Editing a nanobody against flagellar protein FliS

The target, FliS from Actinomycetes: MSADPRARYLHQRVMTATPGQRVVMLYDRLALDLTRADDALADTVSDVYSAGQHVDHAMQIVAELAGSLRHERGGPADNLASIYYYLLGELTAVRGGATARLAGARDIVGTLRDAWSTAVTSTMAPAAAGAWVG

The starting nanobody: QVQLVESGGGSVQPGESLRLSCQASGRSSFFLNMAWYRQAPGKQRELVARINLLGSTEYGDSAWGRFTISRDNTRNTVYLQMTSLNVEDTAVYYCNGISLESILTGPSDGYWGRGTQVTVSS

Predicted complex (target, then binder):
């Protein structure tokens, strides 16, 4: 039995990532989950079971993102927490059959993902200038 | 493989303190959230405390005001400082960690330690 090459690659990515890159990894997987859910629902034979599993995993990721926020009253974390709770509500509705809401949830996730990816790329170039805590 | 290993359990008298530790063994991993749960005989496992990567904490009803969770991210270690212990705190205490690797691969309860016994008796 050989080591799973995908698991080894993921481990190396996680261990070499900055804190911001790790957040982007979560958003990347969240966006992938919602794309897979949409694809499963759009198939000629709609696969509601497979779509539900993808939505469930997406909801777990959103919950972990929400739980990772530093909660300061009135700070940026309050606004982001509200977005995560809204996403959880929309994804719960998708699980209950309101599949039209999936598109809106994907748009929000994509916007957040792009914003985080851009911020991470912009701040990585001057490594000597940044002091991040992981 | 990664394994969470608890330590610091034991027998104490009511009113005394204990400090539990939980450390990952094996290859390194990044944990988003780490938590302590406990299970007394005949009861369901319950959350005691949770701490995220940034140090934000959540406490179960049984722990408020008496227990403090903390973590050392450089040593991949989480602690539970327990004070004012009473007989109802007698349980096996379990460490749990949800790693970035585990959640990126699919739904996961994360990693669980084998537990450490805490016994409070006079």
């Amino acid at each position: 039995m050989s080591a799973d090459p995908r698991a080894r690659y993921l481990h190396q990515r996680v261990m070499t990532a900055t804190p911001g890159q790790r957040v982007v990894m979560l958003y990347d997987r969240l966006a992938l989950d919602l794309t897979r859910a949409d694809d499963a629902l759009a198939d000629t034979v709609s696969d509601v079971y497979s779509a539900g599993q993808h939505v469930d995993h997406a909801m777990q990721i959103v919950a972990e993102l929400a739980g990772s926020l530093r909660h300061e009253r009135g700070g940026p974390a309050d606004n982001l927490a509200s977005i995560y709770y809204y996403l959880l509500g929309e994804l719960t509705a998708v699980r209950g059959g309101a599949t039209a809401r999936l598109a809106g949830a994907r748009d929000i996730v994509g916007t957040l993902r792009d914003a985080w990816s851009t911020a991470v790329t912009s701040t990585m170039a001057p490594a000597a200038a940044g002091a991040w805590v992981g | 493989q990664v394994q969470l290993v608890e330590s610091g359990g034991g027998s104490v008298q009511p009113g005394e303190s204990l400090r539990l530790s939980c450390q990952a063994s094996g290859r390194s991993s990044f944990f988003l959230n780490m938590a302590w749960y406990r299970q007394a005989p005949g009861k369901q496992r319950e959350l005691v405390a949770r701490i995220n990567l940034l140090g934000s904490t959540e406490y179960g009803d049984s722990a408020w005001g008496r227990f403090t969770i903390s973590r050392d991210n450089t040593r991949n270690t989480v602690y539970l400082q327990m004070t004012s212990l009473n007989v109802e705190d007698t349980a096996v205490y379990y460490c749990n960690g949800i790693s970035l690797e585990s959640i990126l691969t699919g739904p996961s309860d994360g990693y669980w330690g084998r537990g450490t016994q805490v016994t409070v008796s006079s």

Residues are numbered sequentially along each chain, not by an antibody scheme. The site was a mostly helical face of FliS, where the hydrophobic V14, M25, L26 and I61 lay among the polar H11, R22, R29, H57, Q60 and E64. The nanobody approached with all three binding loops, CDR1, CDR2 and CDR3. All structures and binding effects here are computed estimates, which only experiments could confirm. Each mutant was compared with the baseline, the best design up to that point.

The first mutant, R27T+S29V, altered CDR1, where R27 rested against target H11 and S29 grazed target M15. It was a poorer predicted binder, and the starting design remained the baseline. No reliable binding pose emerged. Two beta-branched side chains may have constrained the loop, though neither edit was tested alone.

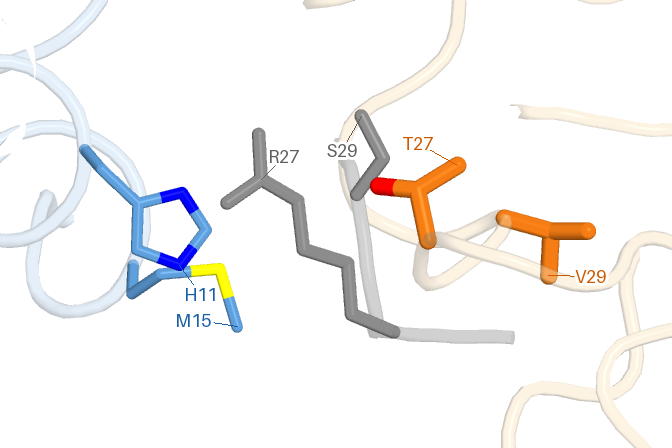
R27T+S29V near target H11 and M15, with old side chains in gray, new ones in orange and target residues in blue. Here and below, any dashes link polar atoms that lie close in one sampled model; the discussion ignores those that don't recur across predictions.

R27E+N52Q reversed the charge beside target H11 and lengthened CDR2's N52, which hydrogen-bonded to the backbone of target G67 and touched S68. The calculation favored this pair, and it became the baseline. E27 lay against target M1 and hydrogen-bonded to its backbone, Q52 packed against G67, and the binder's L54 gained contact with target R70. Removing positive charge near an arginine-rich face may have helped, but the credit could not be divided.

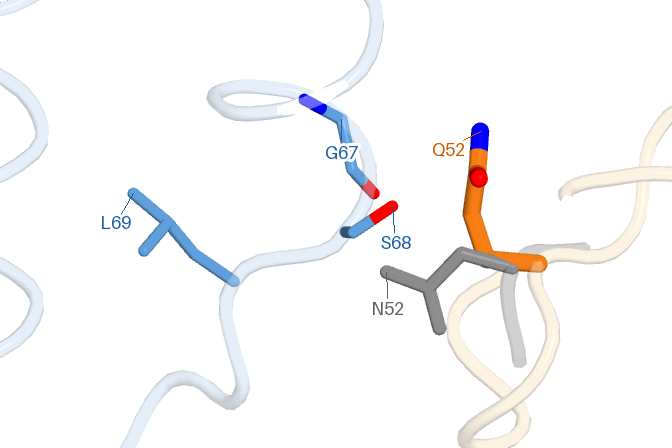
N52Q with target G67, S68 and L69.

F30L+L100V shrank two hydrophobic residues: F30 in CDR1, which leaned on target R22, and L100 in CDR3, which sat against target V14, R22 and L26. The result was a far poorer predicted binder and was dropped. Its placement on FliS was uncertain. Valine may have been too short to span that patch, and leucine lacked the flat ring that can lie along an arginine.

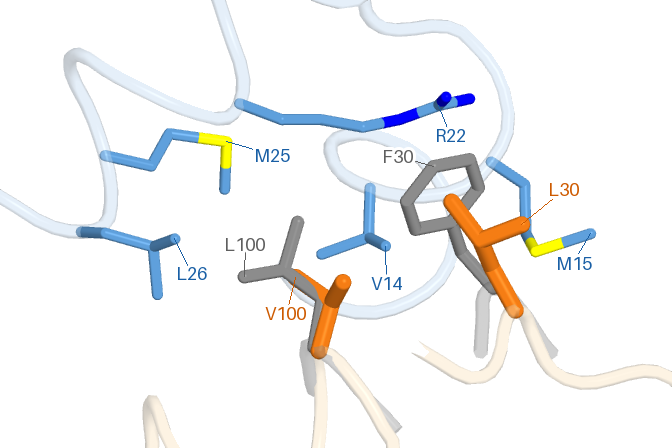
F30L+L100V with target V14, M15, R22, M25 and L26.

F30V+I103A again removed the ring beside target R22. It also trimmed CDR3's I103, which packed against target Q60, I61 and E64 while its backbone hydrogen-bonded to H57. This mutant was strongly disfavored by the calculation and yielded no trustworthy pose, so the baseline stood. Alanine retains the backbone groups, which pointed to lost side-chain packing at either position as the likely cost.

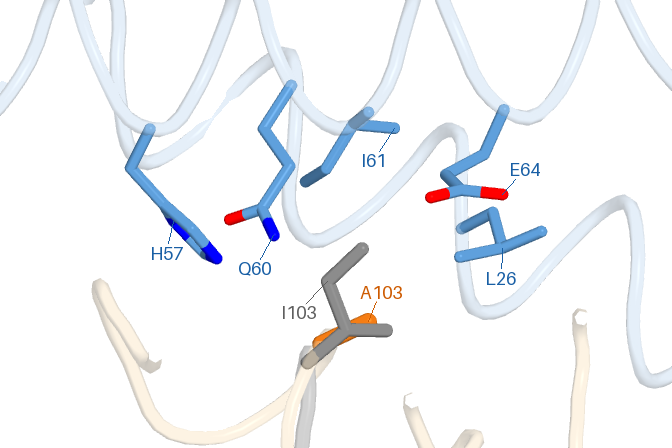
I103A with target L26, H57, Q60, I61 and E64.

L104F was a single edit in CDR3. The leucine nestled among target L10, M25 and L26, with a backbone hydrogen bond to R29. Phenylalanine made a much poorer predicted binder and was not kept. The complex could not be modelled with confidence. Since both residues are hydrophobic, the likely problem was shape, with a rigid ring too bulky for the space.

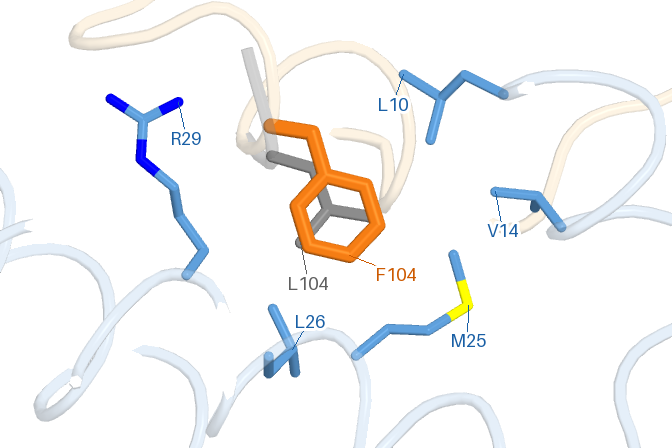
L104F with target L10, V14, M25, L26 and R29.

N33S shortened a CDR1 residue that hydrogen-bonded to target E64. Predicted binding was essentially unchanged, and the baseline kept N33. Serine preserved the bond, suggesting that either small donor could serve the carboxylate. Elsewhere, the binder's L54 picked up target L69, while its P107 and S108 lost their contacts with target H57 and Q60.

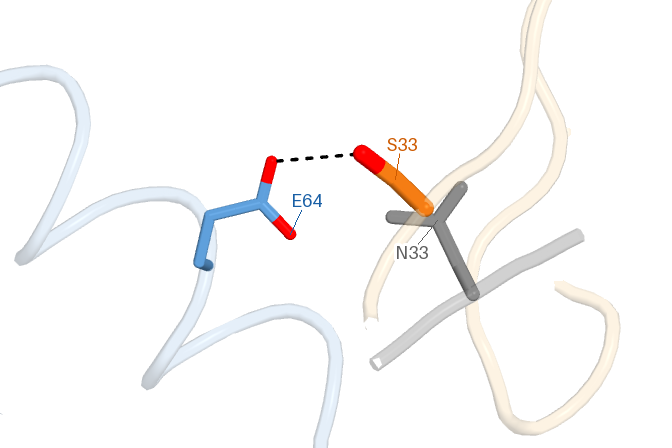
N33S with target E64.

S29A+L100A removed the hydroxyl that skimmed target M15 and most of the side chain covering target V14, R22 and L26. The calculation heavily disfavored the pair, which was discarded. No dependable pose was found. As S29 contributed so little contact, L100 was the stronger suspect, in line with the earlier valine mutant.

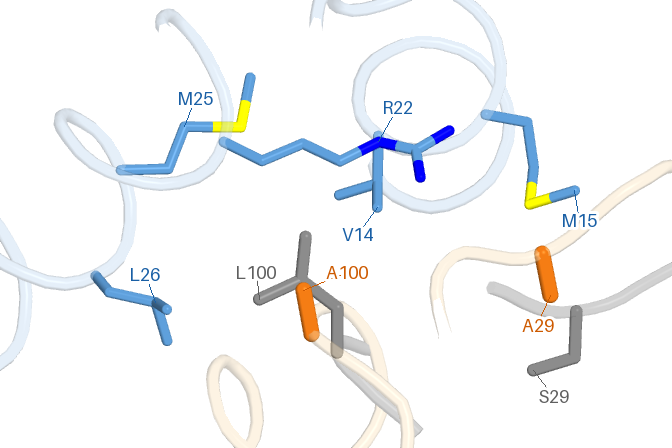
S29A+L100A with target V14, M15, R22, M25 and L26.

N33Y+L54V replaced the hydrogen-bond partner of target E64 and shortened the CDR2 leucine lying on target R70. This was a poorer predicted binder, leaving the baseline in place. Y33 pressed against E64 without the hydrogen bond, while V54 kept R70 and also touched target V133. The missing bond was a plausible cause, although the valine could have contributed.

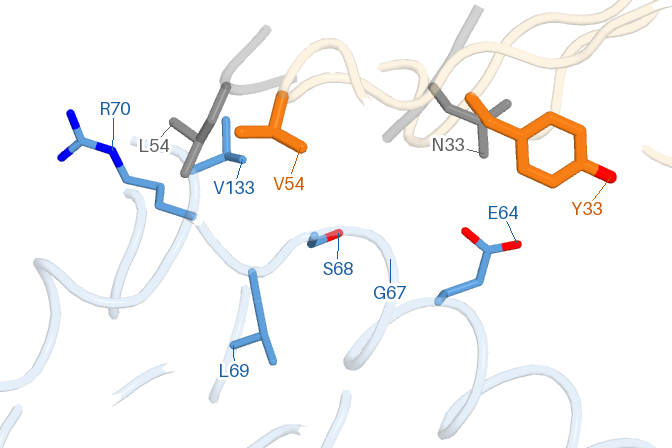
N33Y+L54V with target E64, G67, S68, L69, R70 and V133.

S29F+E101R enlarged the residue at the edge of target M15 and reversed the charge of CDR3's E101, which touched and hydrogen-bonded to target H11. A far poorer predicted binder resulted, with no well-defined pose, and neither edit was retained. Arginine probably could not replace glutamate as a partner for histidine, and the new ring may have crowded CDR1.

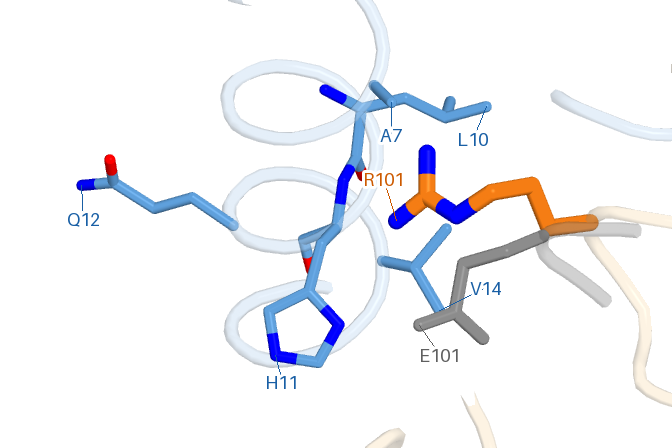
E101R, overlaid on the earlier design's pose, with target A7, L10, H11, Q12 and V14.

L32P+N33A changed CDR1 neighbors that both met target E64 in the baseline, L32 through packing and N33 through its hydrogen bond. The mutant was sharply disfavored by the calculation and set aside. Its docking was unresolved. Alanine has no side-chain donor and proline restricts the backbone, so a lost bond, a distorted loop or both could have been responsible.

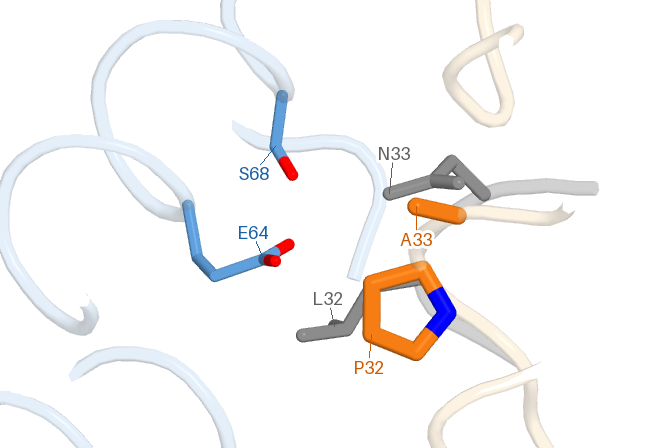
L32P+N33A with target E64 and S68.

E58T+Y59W altered CDR2 residues that had no persistent contact with FliS. The pair gave a better predicted binder and was carried forward. Neither T58 nor W59 touched the target consistently, so contacts did not explain the gain. An indirect effect on loop support or overall charge was possible.

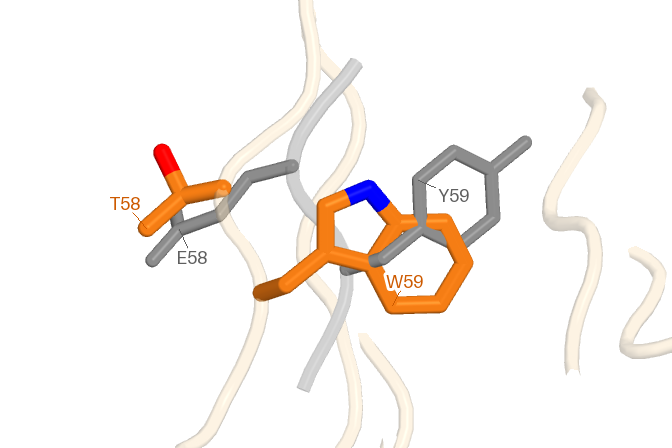
E58T+Y59W, with no target residue near enough to draw.

L54H+L104I came next. In this baseline L54 touched target R70 and V133, while L104 still sat among target L10, M25 and L26 with its backbone bonded to R29. The calculation favored the mutant, making it the new baseline. H54 contacted target S68, L69 and V133 and hydrogen-bonded to the L69 backbone. I104 kept the leucine's contacts and added packing against R29. Either edit could have driven the gain, but isoleucine, the same size as leucine, appeared to fit where phenylalanine had not.

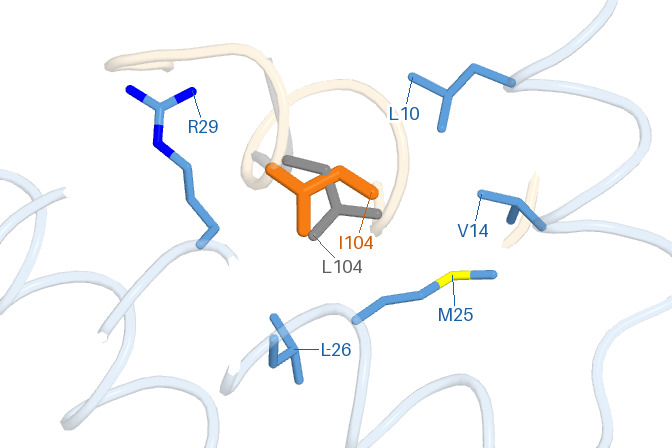
L104I with target L10, V14, M25, L26 and R29.

L32Y+I98N involved two residues beside target E64: L32 lay against it, and CDR3's I98 only brushed it. Predicted binding was far poorer, and the baseline was unchanged. No convincing pose was obtained. Tyrosine may have been too large, or a polar residue at 98 may have loosened the base of CDR3.

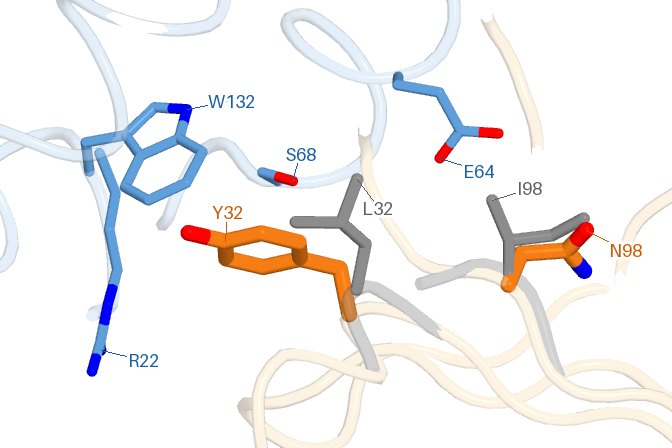
L32Y+I98N, superimposed on the earlier design's pose, with target R22, E64, S68 and W132.

T105S+S108K edited CDR3 residues whose backbones hydrogen-bonded to target R29 and Q60, respectively. The pair was disfavored and not adopted. K108 kept its bond and reached target H57, but S105 lost its bond and only grazed target L10 and R29. The binder's E101 shifted from target L10 to V14, its I104 lost target L26, and its L32 lost target E64. These changes suggested a slight displacement of the loops.

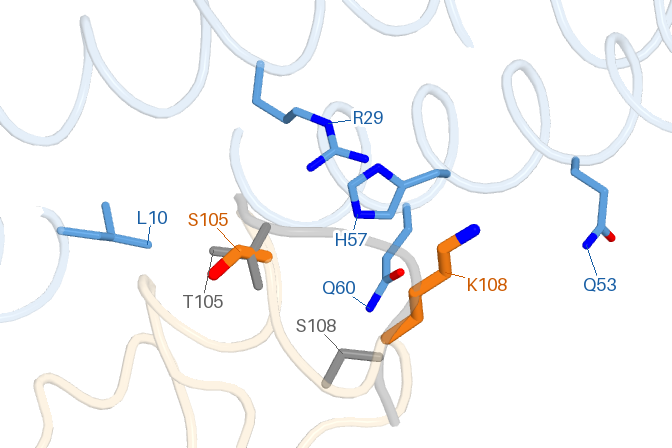
T105S+S108K with target L10, R29, Q53, H57 and Q60.

H54Y replaced the histidine that met target S68, L69 and V133 and bonded to the L69 backbone. Tyrosine produced a better predicted binder and was kept. Y54 gave up those contacts and lay against target R70 instead. An aromatic ring can pair well with arginine, which may have outweighed the lost bond, though the contacts alone did not settle this.

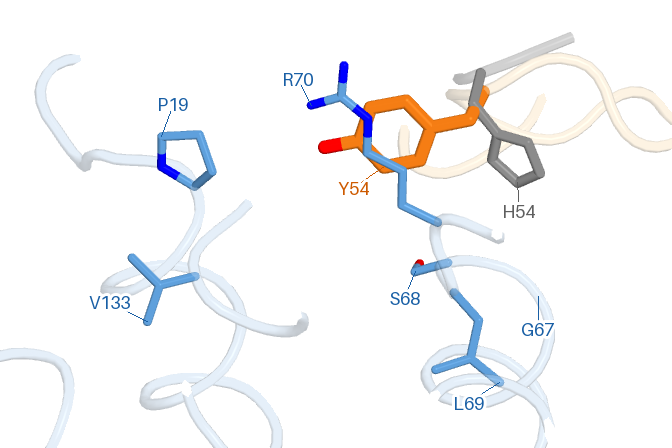
H54Y with target P19, G67, S68, L69, R70 and V133.

The best design overall carried R27E+N52Q+L54Y+E58T+Y59W+L104I. It was a far better predicted binder than the start, with a confidently modelled interface.

Its sequence: QVQLVESGGGSVQPGESLRLSCQASGESSFFLNMAWYRQAPGKQRELVARIQLYGSTTWGDSAWGRFTISRDNTRNTVYLQMTSLNVEDTAVYYCNGISLESIITGPSDGYWGRGTQVTVSS

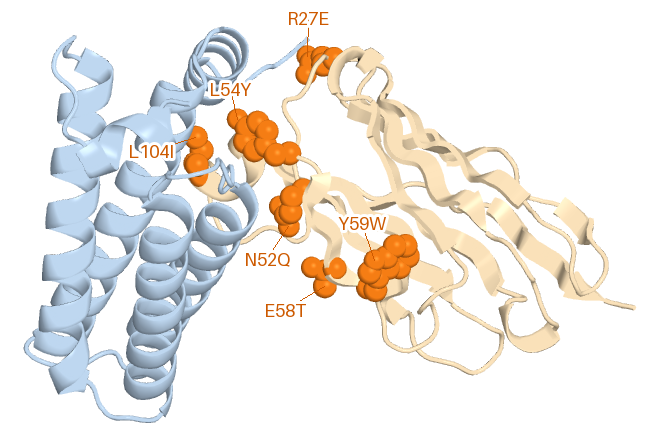
The whole final complex, with FliS in pale blue, the nanobody in pale orange and side chains differing from the start as orange spheres.

The predictions favored an interface carried by CDR3: leucine at 100 over target V14, R22 and L26, isoleucine at 103 against target Q60, I61 and E64, and isoleucine or leucine at 104 among target L10, M25 and L26. The binder's E101 paired with target H11, and the backbone from 103 to 108 bonded to target R29, H57 and Q60. Around this core, the calculation favored F30 on target R22, L32 and a small donor at 33 beside target E64, and tyrosine at 54 on target R70.

The clearest thing to avoid was phenylalanine at 104. With less certainty, because the edits came in pairs, the predictions also argued against shrinking 30, 100 or 103, reversing the charge at 101, placing proline or tyrosine at 32, and losing the hydrogen bond at 33.